The target, a DUF3024 domain-containing protein: MEDNPGTINLLAVQIQKFVDSMRPPEEIRGKVDVGFTFVDNTLELFEIRPRWNKPDEIMHLPFAKAKLTKSRGMWRVFWKRASGQWESYEPVPEVKDLAGLFDVIRKDQYGCFFG

The starting antibody Fv: VH: QVQLVQSGAEVKKPGASVKVSCKASGYFNFYLVINWMRQAPGQGLEWMGWIASEEDETTYADKFQGRVTFTLDTSISTAYMELSRLRSDDTAVYYCARERRGGFFFVPAGVIWGQGTLVTVSS VL: DVVMTQSPLSLPVTLGQPASISCRSSQSLLDNKGINDLHWYLQKPGQSPQLLIYLASFRLSGVPDRFSGSGSGTDFTLKISRVEAEDVGVYYCMQNLQLPYTFGQGTKLEIK

Folding the sequences together gives this model.
Amino acid sequence: MEDNPGTINLLAVQIQKFVDSMRPPEEIRGKVDVGFTFVDNTLELFEIRPRWNKPDEIMHLPFAKAKLTKSRGMWRVFWKRASGQWESYEPVPEVKDLAGLFDVIRKDQYGCFFG
Amino acid sequence: QVQLVQSGAEVKKPGASVKVSCKASGYFNFYLVINWMRQAPGQGLEWMGWIASEEDETTYADKFQGRVTFTLDTSISTAYMELSRLRSDDTAVYYCARERRGGFFFVPAGVIWGQGTLVTVSS
Amino acid sequence: DVVMTQSPLSLPVTLGQPASISCRSSQSLLDNKGINDLHWYLQKPGQSPQLLIYLASFRLSGVPDRFSGSGSGTDFTLKISRVEAEDVGVYYCMQNLQLPYTFGQGTKLEIK
Repeated sequence: MEDNPGTINLLAVQIQKFVDSMRPPEEIRGKVDVGFTFVDNTLELFEIRPRWNKPDEIMHLPFAKAKLTKSRGMWRVFWKRASGQWESYEPVPEVKDLAGLFDVIRKDQYGCFFG
Repeated sequence: QVQLVQSGAEVKKPGASVKVSCKASGYFNFYLVINWMRQAPGQGLEWMGWIASEEDETTYADKFQGRVTFTLDTSISTAYMELSRLRSDDTAVYYCARERRGGFFFVPAGVIWGQGTLVTVSS
Repeated sequence: DVVMTQSPLSLPVTLGQPASISCRSSQSLLDNKGINDLHWYLQKPGQSPQLLIYLASFRLSGVPDRFSGSGSGTDFTLKISRVEAEDVGVYYCMQNLQLPYTFGQGTKLEIK
């Protein structure tokens, strides 16, 4: 899967597009924003916001992770449990593409990503 | 959408304690914050405090400090509020509420509310 | 504590007409980023509160566009451009900038 450079570039563009669709209006991004990292075929999505009582202390709060499995060409989906551990997203543990991933995350049927 | 379902109405005598449960239809994530509010009959809303899943951190409004305890049981996706040494002016509907995060769903305020639990304190 | 004062406390409105509710705080609700930590809730008869407007002016997804919020600092307004039957209930403003979080005393909207 990784031996297609055009696919990697397309993935970054698709992820940026999805993240941009989740970002709040620019005027409130100082209060709350959304970002991502995509490293070693691993996507992490995170909320960016100040700590509730310490406005100068900015937090990155990862809420979703997806790992591209080269051998299968599938994305494994994870969420962060109350314990702080990443766990497989049991309702839909794998998706075949980013469009499917974004639909699962956007829907958030069980409150695992956004609550 | 995740829903919060609270335990049923309670009738208590002064001096007793009550424990209200708040069960989510989904799961509790690492960044969960549950706020607790109450509303006396015919009155407005009053914030009691919150509990966060991260390190089980709690904040109680000063008015309730020493009488209220918030806990989480993440294995059954349930938050609890226990209020002790009840008095008649604790008669109220008690609510739990949860924030929602992420993008256009990103709301730094309580969005998902339980249906409320009436606690009546009478002699 | 930040005191939140709503006006009016009772608001009878003719169906289809506009409505306006004022909320004033005893302290500025602007955070250090210039963002207002002021929110509007509706509690319909027999129901729990539901969020309508967050951060003074942002409508929650699914809330009809006849609802709008405005204001800054200490003075805020919720407007309904055309009141419908399902808008009946008690409206609360709420701040979560300063502990303890506080609500206004409520504005009961009724169809006359």

Binder residues are marked HC (heavy chain) or LC (light chain) and numbered sequentially along each chain; unmarked residues are the target's. All structures were generated by a model, and the effects on binding were computed from them rather than measured.

At the starting site, CDR-H1 lay against W79 and hydrogen-bonded to the backbone of K80 and A82. CDR-H3 covered F114 and formed salt bridges with E47 and R49. The light chain met a largely nonpolar patch around P25 and I28, while LC D31 and LC D37 paired with K31.

## Trial 1

The first variant was HC G26N + HC F105H + LC F58S. The glycine had grazed Y110, HC F105 had rested on F114, and LC F58 had covered P25, E27 and I28. Relative to the parent sequence, here the starting design, predicted binding was about the same, and the parent was kept. Neither phenylalanine's replacement held a steady contact, but new packing by HC V2 and HC F104 may have compensated.

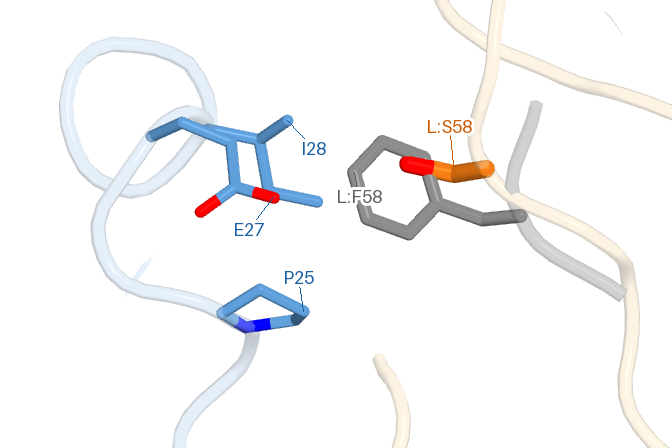
LC F58S beside target P25, E27 and I28, with the old side chain gray, the new one orange and the target residues blue. Each close-up shows one of several predicted models, with close polar atoms joined by dashes; the text counts only contacts that most of the models share.

## Trial 2

HC F30Y + LC N32G altered a ring lying against K80 and G84 and an asparagine brushing P55 and D56. Per the model, recognition was probably left intact, and the parent stayed. The tyrosine preserved both the packing and a backbone hydrogen bond to K80. The glycine made no lasting contact, suggesting that the asparagine had contributed little.

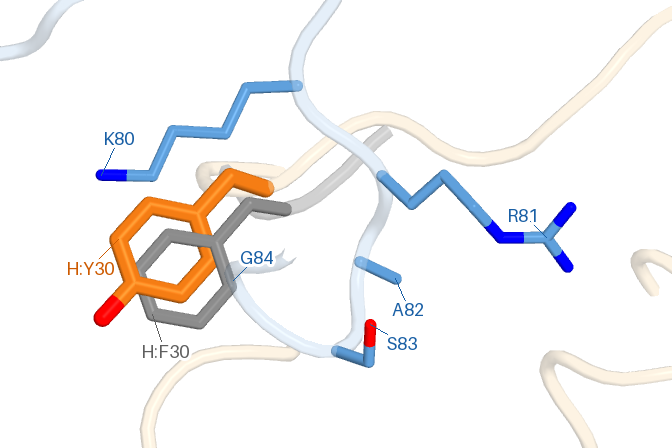
HC F30Y with the target segment from K80 to G84.

## Trial 3

HC F30Y + LC N32I revisited the same positions, facing K80 and P55 respectively. So edited, the binder was expected to bind about as strongly, and neither substitution was retained. The tyrosine also reached L61 and P62, while the isoleucine remained peripheral, apparently burying little of its nonpolar surface.

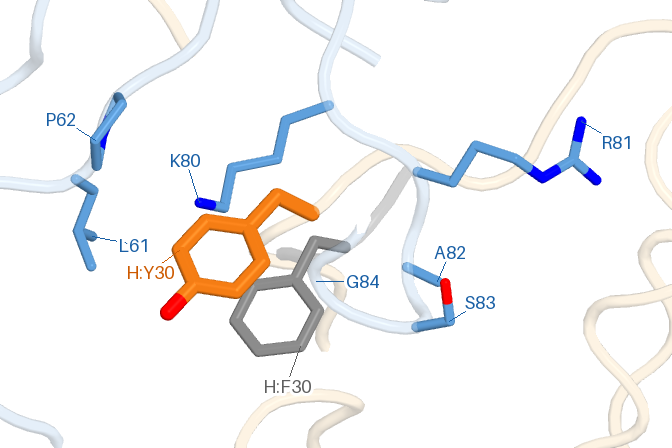
HC F30Y with target L61, P62 and K80 to G84.

## Trial 4

In HC F30Y + HC F106G + LC L55Y, the substitution beside K80 was joined by changes to a ring contacting V32 and R49 and a leucine contacting I28 and K31. Relative to the parent sequence, this variant was predicted to bind better, and it became the new parent.

HC Y30 again reached L61 and P62, and HC G106 had no stable partner. LC Y55 kept the leucine's contacts, and neighboring LC Y54 settled against I28. These contacts do not reveal which substitution mattered.

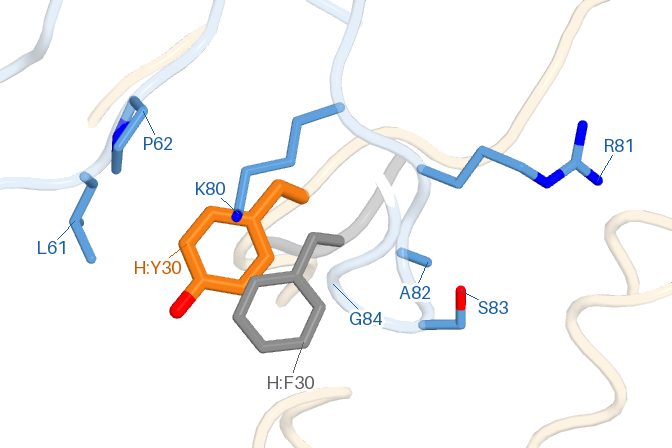
HC F30Y shown against target L61, P62 and the K80 to G84 segment.

## Trial 5

LC K33V + LC Y55L replaced a lysine resting on G30 and the tyrosine over I28 and K31. The model indicated essentially unchanged recognition, so the parent stood. Both new side chains kept those partners, although LC Y54 left I28. An aromatic ring at LC position 55 therefore seemed dispensable.

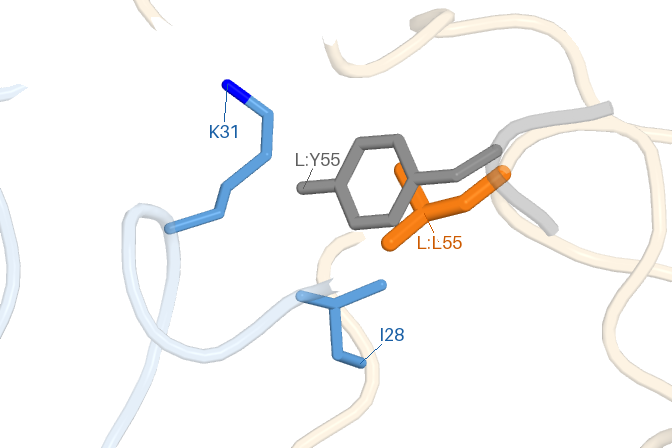
LC Y55L beside target I28 and K31.

## Trial 6

HC P108R + LC K33R changed a proline with no steady target contact and the lysine on G30. With these substitutions the binder was predicted to bind more strongly, and both were carried forward.

LC R33 hydrogen-bonded to the backbone of G30 and P55 and lay against G30 and P50. HC R108 met W52, despite approaching the like charge of R49. Arginine can both bridge backbone carbonyls and lie flat against rings, so either substitution could have helped.

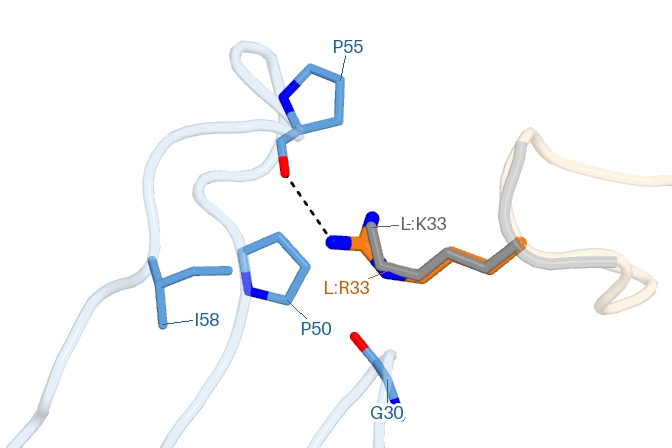
LC K33R among target G30, P50, P55 and I58.

## Trial 7

The next variant was HC R100G + HC G110I + LC F58Y. The arginine had leaned on F114, the glycine had no regular partner, and the phenylalanine had covered P25, E27 and I28. Predicted binding was worse than for the parent sequence, which was retained.

LC Y58 added a hydrogen bond to E27, and the HC G100 backbone bonded to R49. However, F114 lost both the arginine's packing and its backbone bond with HC R101, which plausibly outweighed those gains.

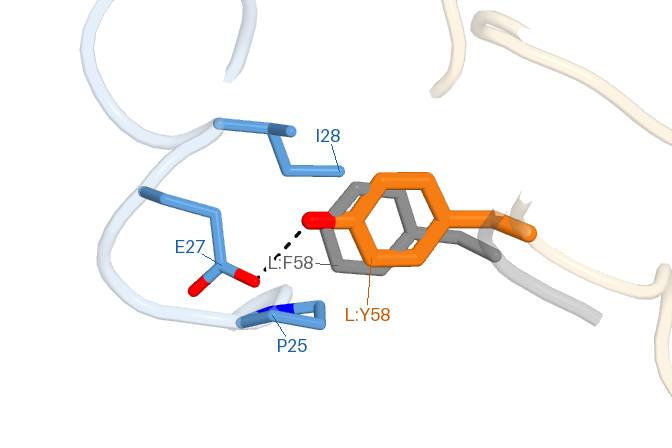
LC F58Y beside target P25, E27 and I28.

## Trial 8

HC R100G + HC G103D + LC R33N + LC A56V replaced the arginine on F114, a glycine skimming M22 and V34, the arginine bridging G30 and P55, and an alanine without steady contact. Per the model, recognition was probably impaired, and the variant was dropped. HC G100 only grazed F114, and LC N33 held G30 but fell short of P50 and P55. Shortening either arginine could account for the decline.

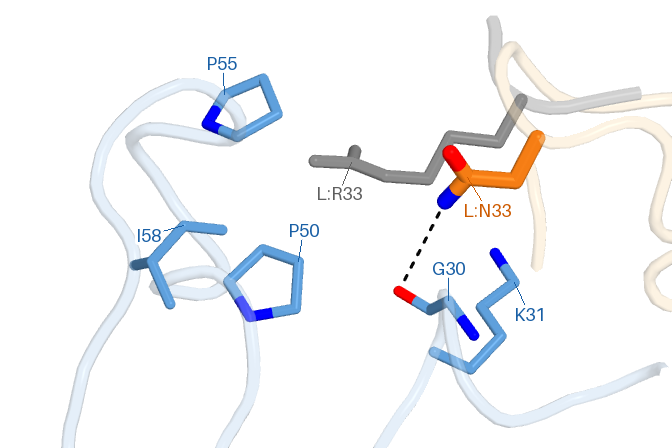
LC R33N with target G30, K31, P50, P55 and I58.

## Trial 9

HC R108Y + LC I35E exchanged the arginine against W52 and an isoleucine against I28 and K31. Edited this way, the binder was expected to bind far less strongly, and the parent was kept.

The tyrosine lay against P24, I28 and V32 instead of W52, the glutamate retained only K31, and HC R100 lost its packing with F114. A carboxylate beside nonpolar I28 was probably costly, though its effect could not be separated from the rearranged CDR-H3 contacts.

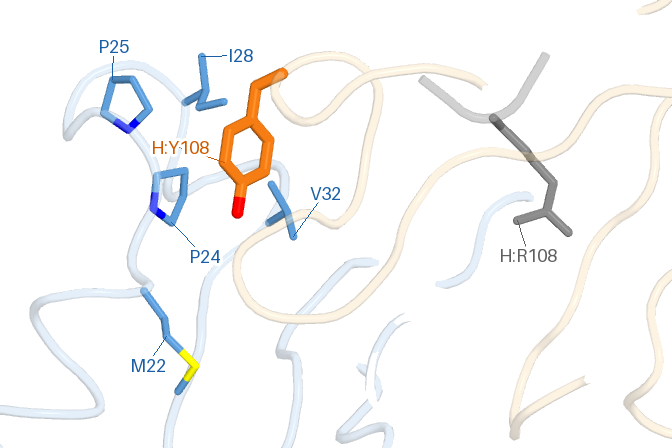
HC R108Y near target M22, P24, P25, I28 and V32, with the old binder laid onto the new pose.

## Trial 10

HC R100N + HC R108G removed the arginines contacting F114 and W52. Relative to the parent sequence, modelled binding was worse, and the pair was set aside. The asparagine only brushed F114 and G115, the glycine held no contact, and HC R101 released L61. The shorter residues apparently lacked the necessary reach.

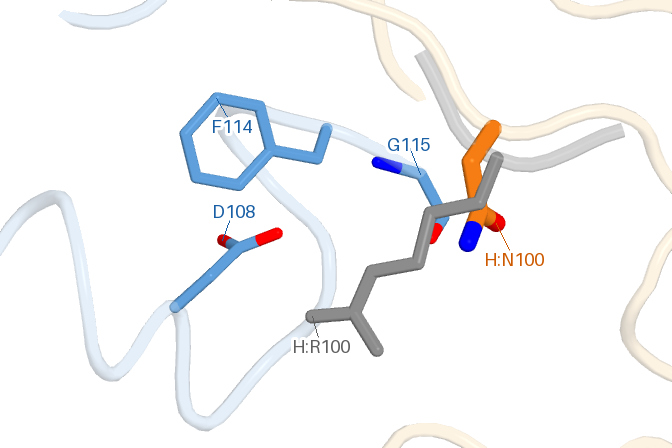
HC R100N near target D108, F114 and G115.

## Trial 11

In HC R100G + HC F105Y + LC Y55L + LC F58Y, the outgoing heavy-chain residues had rested on F114 and skimmed V32, while the light-chain pair had covered P25, E27, I28 and K31. The model pointed to impaired recognition, so the parent remained.

F114 again lost the arginine and its backbone bond with HC R101, whereas the light chain kept most of its packing. Every variant lacking HC R100 had fared worse, implicating that residue, although it was never changed alone.

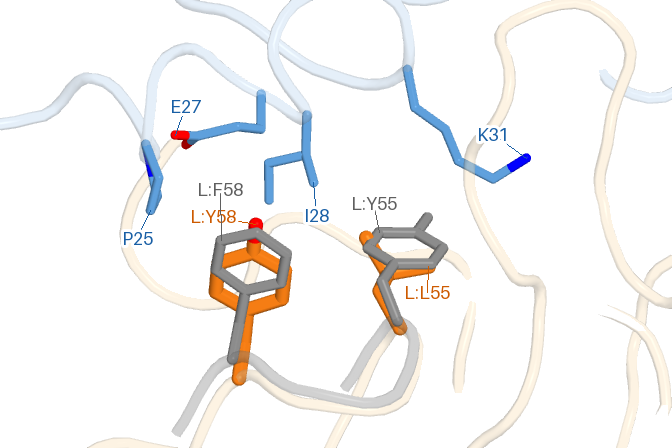
LC F58Y and LC Y55L with target P25, E27, I28 and K31.

## Trial 12

HC S53R + HC F105N + LC D31S altered glancing contacts with A82 and V32 and a salt bridge to K31. The edited binder was predicted to bind about as strongly and was not adopted. HC R53 lay against A82 and hydrogen-bonded to its backbone, HC N105 had no steady partner, and LC S31 scarcely reached K31. The gain at A82 may have offset the lost charge pair.

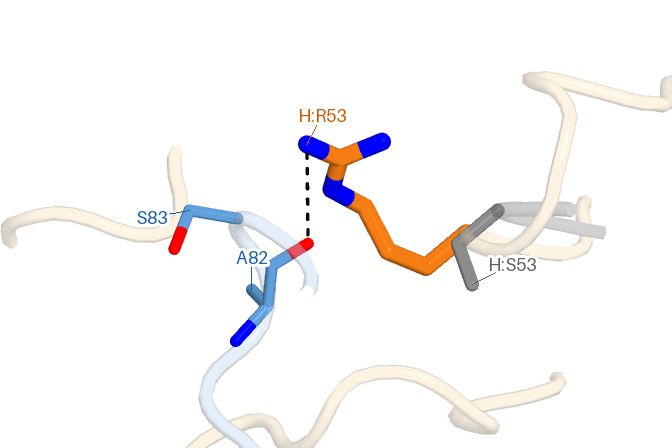
HC S53R beside target A82 and S83.

## Trial 13

HC Y30F + HC E55D + HC E99D trimmed the tyrosine contacting L61, P62, K80 and G84, along with glutamates paired with R51 and R49. Computed binding roughly matched that of the parent sequence, which stayed in place. Neither shorter aspartate kept its salt bridge, while the phenylalanine lay along K80 to G84. Those bridges may have been worth little, or new CDR-H1 hydrogen bonds may have compensated.

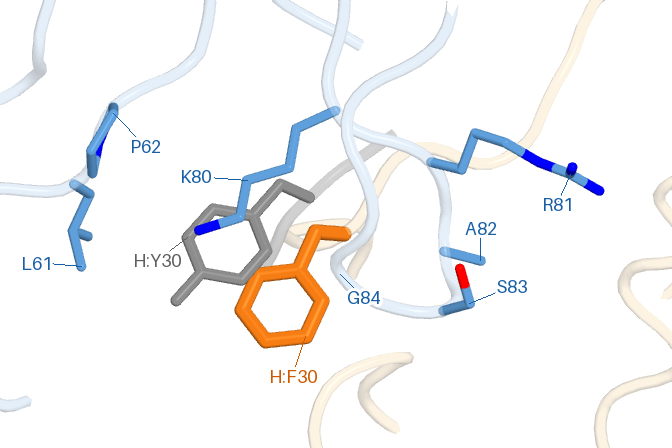
HC Y30F with target L61, P62 and K80 to G84.

## Trial 14

This variant was HC S53A + HC G106F + LC Y55L + LC P100Y. The serine had grazed A82, the glycine had skimmed V32 and R49, the tyrosine had covered I28 and K31, and the proline had no steady contact. Per the model, recognition was probably enhanced, and the variant became the parent.

HC A53 fitted against A82, LC L55 kept the tyrosine's partners, and neither new aromatic residue steadily touched the target. CDR-H1 gained contacts with W79, R81 and G111 while losing others. A closer fit around A82 may have helped, but the contacts do not single out a cause.

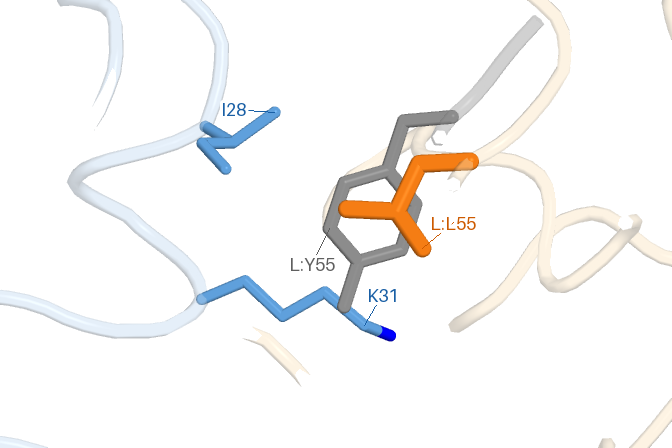
LC Y55L against target I28 and K31.

## What the target favors

The best design came from trial 14 and was predicted to bind far better than the start, differing from it by HC F30Y + HC S53A + HC P108R + LC K33R + LC P100Y.

Its sequence: VH: QVQLVQSGAEVKKPGASVKVSCKASGYFNYYLVINWMRQAPGQGLEWMGWIAAEEDETTYADKFQGRVTFTLDTSISTAYMELSRLRSDDTAVYYCARERRGGFFFVRAGVIWGQGTLVTVSS VL: DVVMTQSPLSLPVTLGQPASISCRSSQSLLDNRGINDLHWYLQKPGQSPQLLIYLASFRLSGVPDRFSGSGSGTDFTLKISRVEAEDVGVYYCMQNLQLYYTFGQGTKLEIK

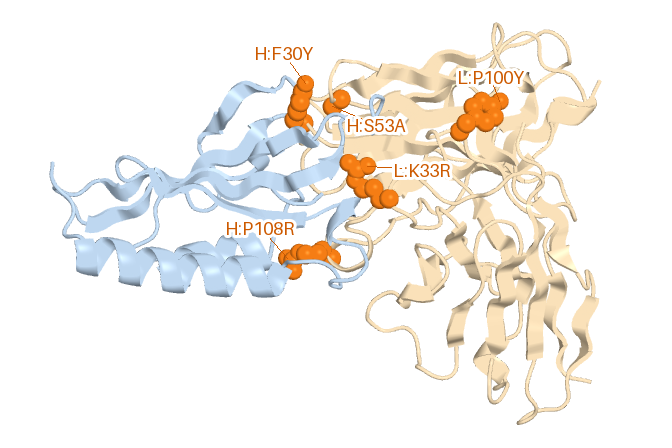
The final complex, with the target pale blue, the binder pale orange and the side chains that differ from the start as orange spheres.

The predictions favored long hydrogen-bond donors facing the target's loop backbone. In the best design, HC R100 lay on F114, bonded to the backbone of F113 and F114, and paired with E47, while LC R33 bridged G30 and P55. Arginine was also favored at HC position 108, although its partner shifted from W52 to F114.

Elsewhere, the favored designs placed an aromatic ring, phenylalanine or tyrosine, at HC position 30 along K80 to G84. They met I28 with nonpolar side chains such as LC I35, LC L55 and LC F58, and kept acidic residues near K31. HC position 105 and LC position 32 tolerated variation.

The predictions argued against shortening HC R100 and, most strongly, against combining an acid at LC position 35 with tyrosine at HC position 108. Because substitutions always came in groups, each single-residue preference remains an inference.